Mutating a helical minibinder against a rhodanese domain

A tryptophan marks one side of the binding site on this target, a rhodanese domain-containing protein from Opitutaceae bacterium TSB47. Around it lie other aromatic residues, a few charges and loops bearing cysteines. The binder is a 90-residue miniprotein.

Target sequence: MTFAFFFAVSLGVNQFRGAPMSVLGGKTHVDKDHGKNEGMPENWKYCNLSDMDSFKATGDLLIIDARPGLFYKYGHIPGAISLPAQTNELGRETGKVLSGVPGNRTIVIYCADAQCENAETVAGQVSRHGYGNIYIFSGGWSEWTETGRPVEK

Starting binder: SLIEMIREMLEKVEEVEEIVEELMEAGEDEDELREVQNELEDMRKFAIKQLRKLIKAGGDESALTEIQIEVIYELRKDLKKMRKKYKKRQ

Backbone model:
């Protein structure tokens, strides 16, 4: 029985078609026009560098670094908590990071750059834990460091 | 050169991976050693990515940012520590 192994992978990307949202299109986010009140949509927005400044000014901000944990050690956005997208048992580890975090907390997630999908993976887990104020910093670590912003080790 | 340094690092990653595999086969602390294997794989992926950029640029080190270069030096240092630590346990 040597069938079905070859072709399943590439079809998974088709579910992004026709997303009815005002956010940036394409591979990295989904926004649903949810008329139902029961479901938690897997929903996040994208933010830029100036949005990061506004978030820091307005109150409690939780920043999550979705890069591999080794790179967090070498430098991260000040105040960021490490939660790599490749973490074993990511759902459980997401719950640990979010322990005691109010459900309305602004949560920003980033990874290496605009082409990295790790931030979306983590954002999906955060959304499944009941958080609704989720942003992905789309420029990621690359933009942060290339614009000379402060780095924490 | 930076290319030569990265190639030496990749050889060292492979060496440490072999040491860790032998320790795991001997029944050493599997949770710790599995974490080390994951770190070694992350080091390899990063190193190969930077090596490809440098080769594509004909060895021009400006193909990497200062932060990427700093990470290479930090990886090299951590890899030395790992080798020393796990070779001693072998």
């Amino acid at each position: 029985m040597t069938f079905a192994f070859f072709f399943a992978v590439s079809l998974g990307v088709n579910q992004f078609r026709g997303a009815p949202m005002s956010v940036l299109g394409g591979k990295t986010h989904v926004d649903k026009d949810h008329g139902k009140n029961e479901g938690m949509p897997e929903n996040w927005k994208y933010c830029n560098l100036s949005d990061m400044d506004s978030f820091k000014a307005t109150g409690d901000l939780l920043i999550i670094d979705a890069r591999p944990g080794l790179f967090y050690k070498y430098g991260h956005i000040p105040g960021a908590i490490s939660l790599p997208a490749q973490t074993n048992e990511l759902g459980r580890e997401t719950g640990k990071v979010l322990s005691g975090v109010p459900g309305n907390r602004t949560i920003v997630i980033y990874c290496a750059d605009a082409q990295c999908e790790n931030a979306e993976t983590v954002a999906g887990q955060v959304s499944r834990h009941g958080y609704g104020n989720i942003y992905i910093f789309s420029g990621g670590w690359s933009e942060w460091t290339e614009t000379g912003r402060p780095v924490e080790k | 050169s930076l290319i030569e340094m990265i190639r030496e690092m990749l050889e060292k990653v492979e060496e440490v991976e072999e040491i860790v595999e032998e320790l795991m086969e001997a029944g050493e602390d599997e949770d710790e050693l599995r974490e080390v294997q994951n770190e070694l794989e992350d080091m390899r992926k990063f190193a190969i990515k930077q090596l490809r950029k440098l080769i594509k640029a004909g060895g021009d080190e400006s193909a990497l940012t200062e932060i990427q270069i700093e990470v290479i030096y930090e990886l090299r240092k951590d890899l030395k520590k790992m080798r020393k630590k796990y070779k001693k346990r072998q």

Every structure here, and every gain, loss or tie, is a computational estimate rather than a measurement.

At the start, the binder's second helix sets D42, M43 and F46 against target P68, L70 and F71, respectively. Its third helix runs past target Y74, W141 and T145 and forms salt bridges with target K73 and K153. Each design mutates the current lead, initially the starting binder, and is compared with it.

Design 1. D78W is predicted to stabilize the complex with the target. The aspartate, on the third helix, forms a salt bridge with target K73 and a hydrogen bond with target Y74; tryptophan trades these for nonpolar contact with target L70. The pose shifts, bringing binder N38 to target Q86, binder D42 to target F71, and binder K53 into a salt bridge with target E146. Binder M43 loses target L70, and binder V71 loses target Y74. The gain may owe as much to this reseating as to the ring itself. This design becomes the current lead.

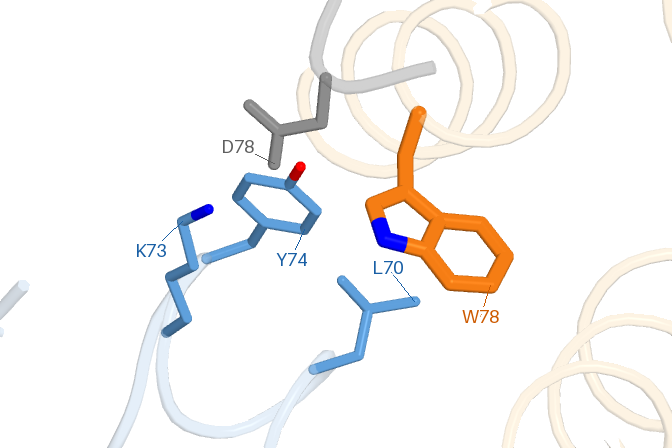
D78W beside target L70, K73 and Y74, with the old side chain gray, the new one orange and target residues blue. In every panel, a dashed line is a polar contact in that particular model; the description keeps to bonds found in a majority of the models.

Design 2. L75Y makes the binder a far poorer partner in the prediction. The leucine, on the third helix, nestles against target L70, F71 and Y74, whereas the tyrosine variant cannot be placed with confidence. A large ring with a hydroxyl may not fit this hydrophobic patch.

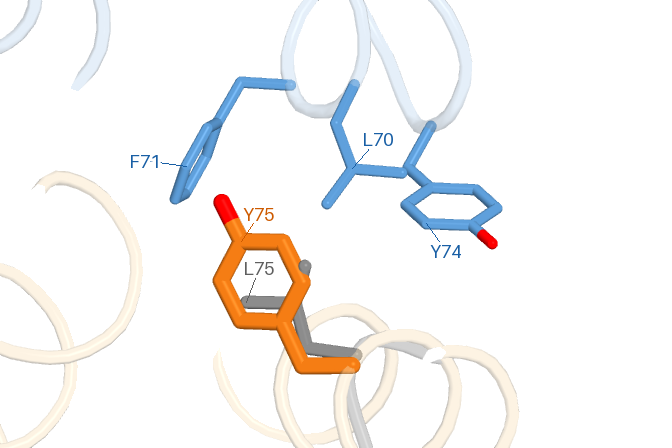
L75Y overlaid on the earlier pose, with target L70, F71 and Y74.

Design 3. With L75F, predicted affinity falls steeply. Again no reliable pose replaces the leucine's packing against target L70, F71 and Y74. Phenylalanine has no hydroxyl, so ring size or shape is the likelier problem in both designs.

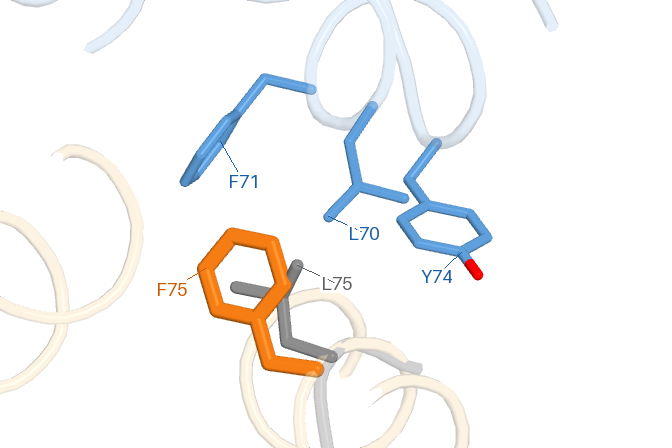
L75F overlaid on the earlier pose, with target L70, F71 and Y74.

Design 4. For I67F, the computed call is much weaker binding than the current lead. The isoleucine, early in the third helix, rests on target T145 and V151; with phenylalanine, the docking is uncertain. A compact aliphatic group may suit these small neighbors better than a flat ring.

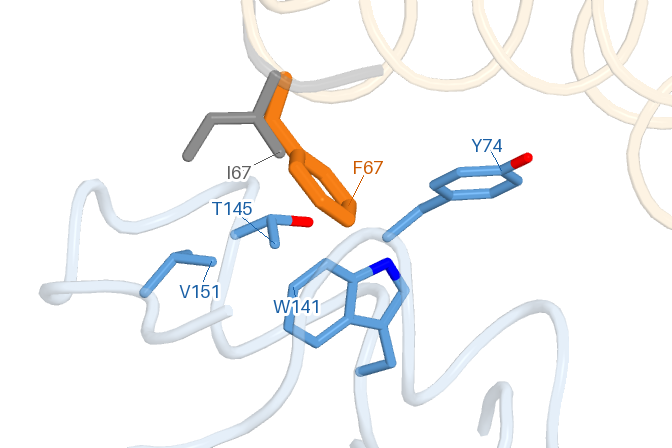
I67F overlaid on the earlier pose, with target Y74, W141, T145 and V151.

Design 5. Modelling E39K suggests far poorer binding. The glutamate, on the second helix, lies against target L70, and the lysine variant finds no dependable pose. Charge reversal could be responsible, though the glutamate has no salt bridge with the target to lose.

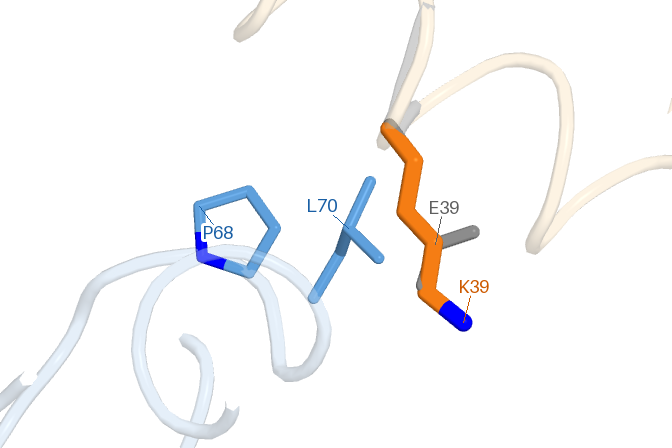
E39K overlaid on the earlier pose, with target P68 and L70.

Design 6. Under W78L, expected affinity drops sharply. Tryptophan covers target L70, while leucine leaves the binder without a well-defined placement. Hydrophobicity alone seems insufficient: leucine offers neither the broad ring of tryptophan nor the polar bonds of the original aspartate.

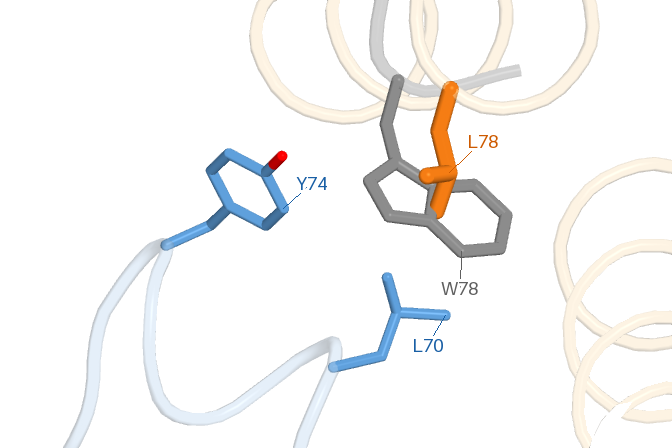
W78L with target L70 and Y74.

Design 7. E74L is predicted to destabilize the complex. On the binder's third helix, glutamate and leucine both lie against target Y74, so the contacts do not explain the loss. Possibly the position is exposed enough to prefer a charged tip.

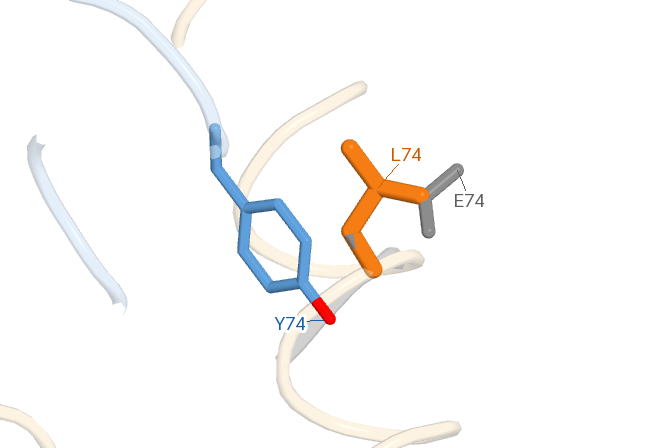
E74L with target Y74, the old binder overlaid on the new pose.

Design 8. E39R makes the modelled binding much worse. The glutamate's contact with target L70 gives way to an unresolved pose, as with lysine. Both basic side chains fare badly, which points toward a role for charge.

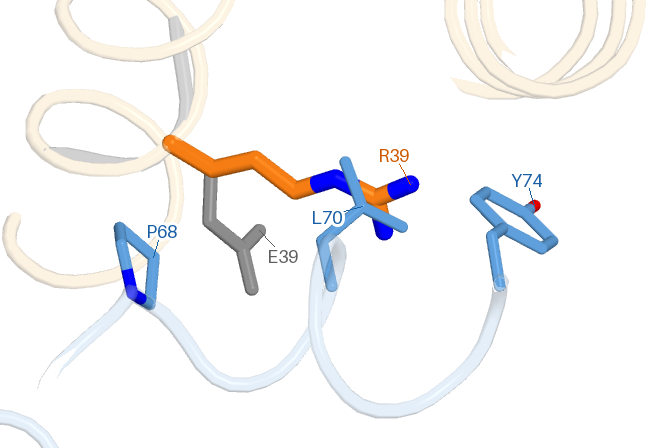
E39R overlaid on the earlier pose, with target P68, L70 and Y74.

Design 9. With D42I, computed affinity falls a long way. The aspartate sits against target P68 and F71, a nonpolar pair that might seem to invite isoleucine, yet the variant has no trustworthy pose. Branching close to the backbone may be awkward at this point on the second helix.

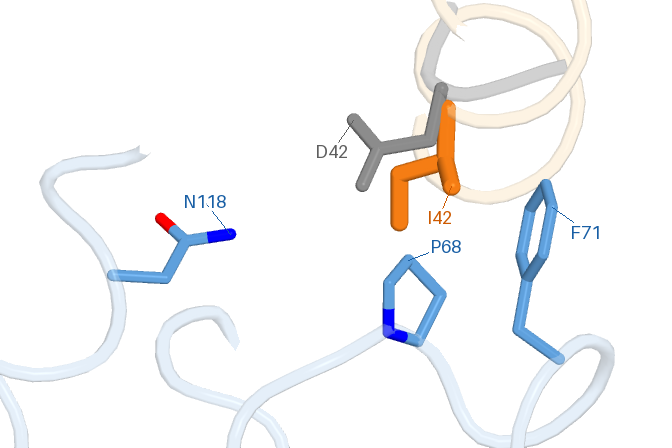
D42I overlaid on the earlier pose, with target P68, F71 and N118.

Design 10. For Q68N, the predicted call is greatly improved binding. Glutamine, on the third helix, hydrogen bonds to target E146; asparagine, one methylene shorter, bonds to target W141 and T145 instead. The shorter reach apparently aligns the amide with these partners, and there is less flexibility to give up on binding. The current lead now carries D78W and Q68N.

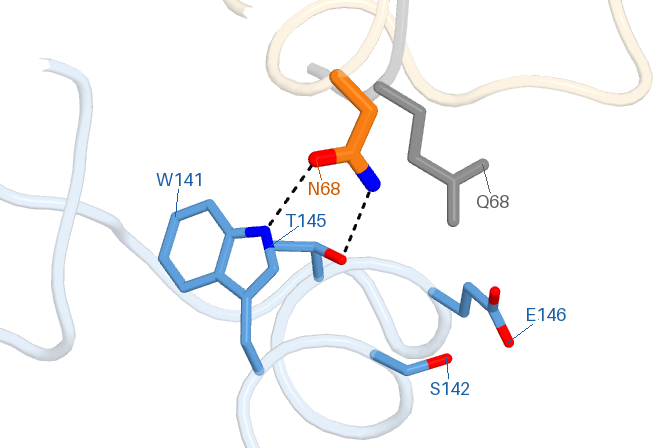
Q68N with target W141, S142, T145 and E146.

Design 11. Modelling E39L suggests much poorer binding. Glutamate touches target L70, while leucine also reaches target F71 and Y74, but with the binder in a different pose. Wider hydrophobic contact need not make a better complex. The glutamate may help maintain the lead's orientation.

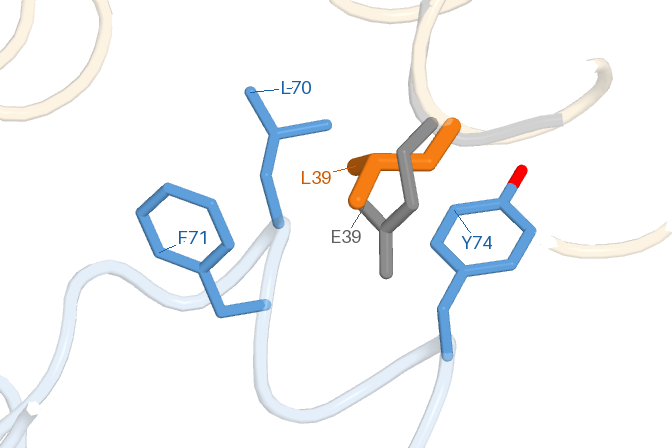
E39L with target L70, F71 and Y74, the old binder overlaid on the new pose.

Design 12. Under V71K, predicted affinity moves far downward. The valine, on the third helix, only grazes target Y74, yet lysine in its place yields no credible pose. A long, charged side chain is probably hard to accommodate beside the target's aromatic rings.

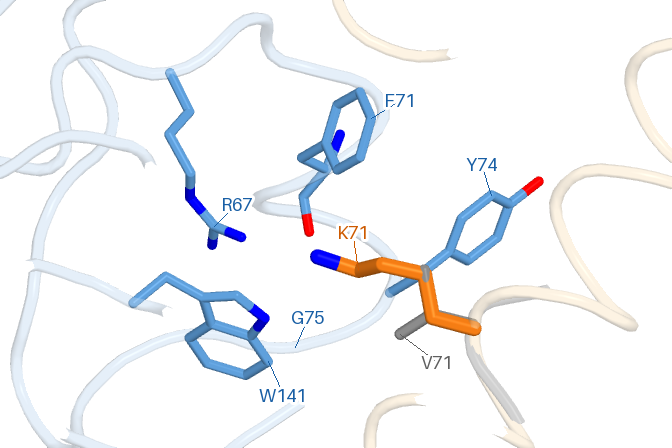
V71K overlaid on the earlier pose, with target R67, F71, Y74 and W141.

Design 13. N68Y is expected to destabilize the complex severely. Asparagine hydrogen bonds to target W141 and T145; the tyrosine variant cannot be docked reliably. Its hydroxyl presumably sits too far from the backbone to stand in for the amide.

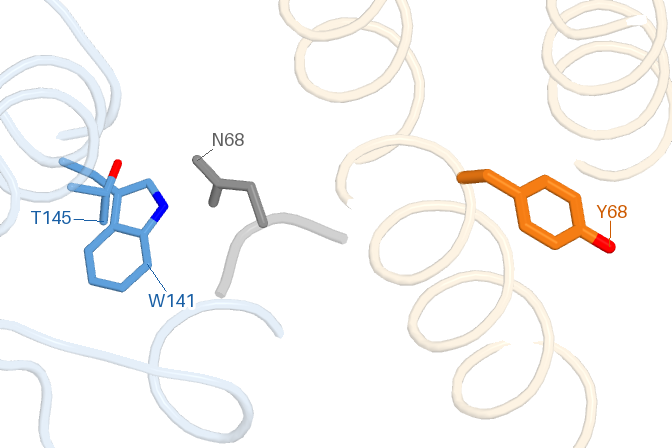
N68Y overlaid on the earlier pose, with target W141 and T145.

Design 14. D42F makes the binder far better in the prediction. Like aspartate, phenylalanine contacts target P68 and F71, but it extends to target R67, C111, C116 and N118. The ring appears to fill a recess by the cysteine-bearing loop that neither aspartate nor isoleucine is shaped to occupy. D42F joins D78W and Q68N in the current lead.

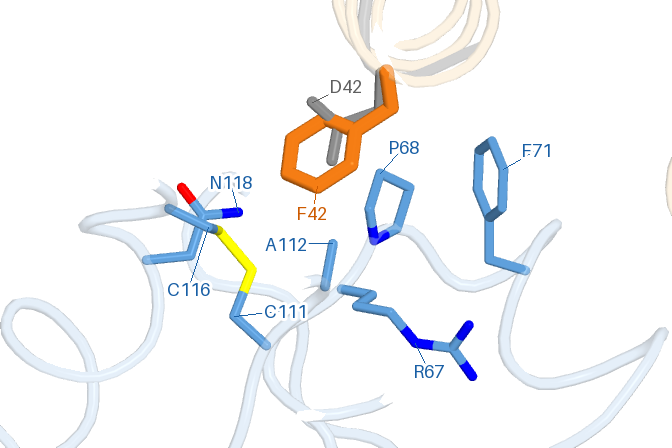
D42F with target R67, P68, F71, C111, C116 and N118.

Design 15. With N68V, modelled affinity falls heavily. Valine is close to asparagine in size but cannot form its hydrogen bonds to target W141 and T145, and no convincing pose emerges. Together with glutamine and tyrosine, this suggests the position needs both short reach and polarity.

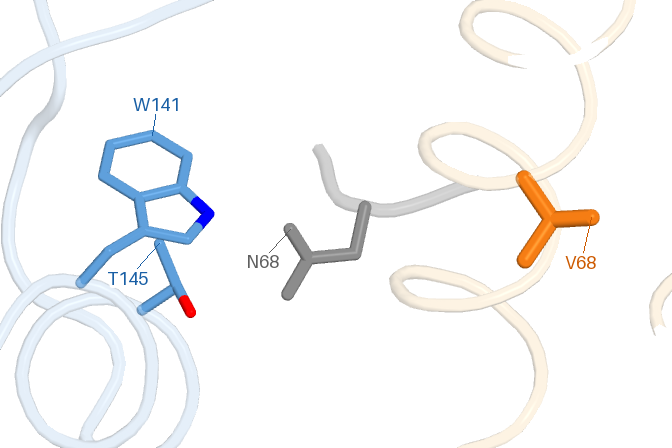
N68V overlaid on the earlier pose, with target W141 and T145.

Design 16. For I67Y, the computed call is weaker binding. Isoleucine in the current lead touches target W141, T145 and V151. Tyrosine keeps the latter two but loses W141, and neighboring binder N68 loses its hydrogen bond to target T145. As with phenylalanine, a ring seems to fit poorly, here perhaps displacing the asparagine.

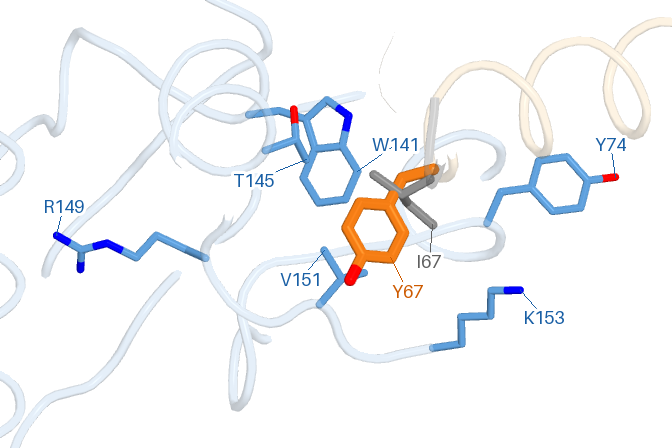
I67Y with target Y74, W141, T145 and V151.

Design 17. Modelling F42M suggests essentially unchanged binding. Methionine keeps target P68 and F71 and adds A112, but gives up R67, C111, C116 and N118. Elsewhere, binder D31 gains a hydrogen bond to target N88, while binder E39 meets target P68 and hydrogen bonds to the backbone of target L70. These gains may offset the lost packing, so a ring does not appear essential. The current lead keeps phenylalanine.

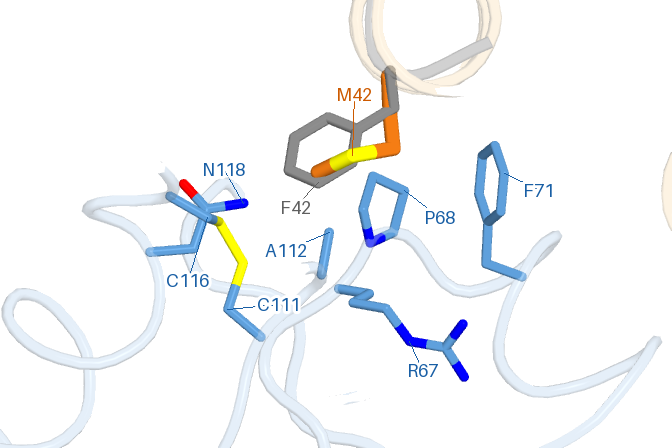
F42M with target R67, P68, F71, C111, A112 and C116.

Design 18. Under E39K, now applied to a lead containing N68 and F42, predicted affinity again drops steeply. Lysine gives up the glutamate's contact with target L70 and merely brushes target P68. Binder V71 gains target F71, but binder N68 loses its bond to target T145 and binder L75 loses target Y74. The disturbance thus seems to spread to the other helix.

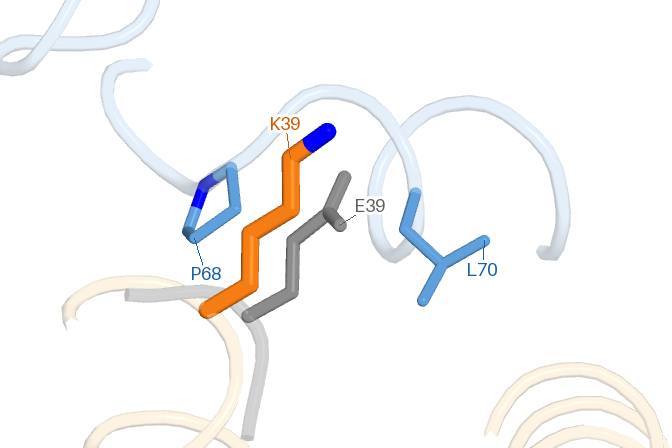
E39K with target P68 and L70.

The best design overall is design 14, combining D78W, Q68N and D42F. It is predicted to bind far better than the starting binder, with a confidently modelled interface.

Final binder: SLIEMIREMLEKVEEVEEIVEELMEAGEDEDELREVQNELEFMRKFAIKQLRKLIKAGGDESALTEINIEVIYELRKWLKKMRKKYKKRQ

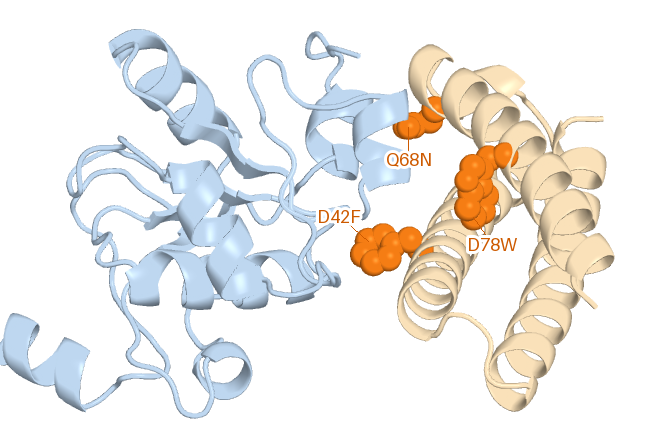
The final complex, with the target pale blue, the binder pale orange and side chains that differ from the start as orange spheres.

Against this target, the predictions favor nonpolar side chains of particular shapes around the target's P68, L70, F71 and Y74. Binder position 42 takes phenylalanine, reaching toward the cysteines, or methionine about equally well. Position 75 prefers leucine to an aromatic ring, while position 78 prefers tryptophan over target L70. Near target W141 and T145, they favor isoleucine at binder position 67 and a short, hydrogen-bonding asparagine at 68.

Binder glutamates 39 and 74 are best kept, although their contacts do not fully explain why. Binder F46 against target F71, and salt bridges from binder K49, K53 and E70 to target D113, E146 and K153, respectively, also support the modelled interface but remain untested by mutation.

On the binder, the predictions argue against rings at 67 and 75, tyrosine or valine at 68, isoleucine at 42, positive charge at 39 or 71, and leucine at 39, 74 or 78. Matching each side chain's reach and shape appears to matter more than adding hydrophobicity.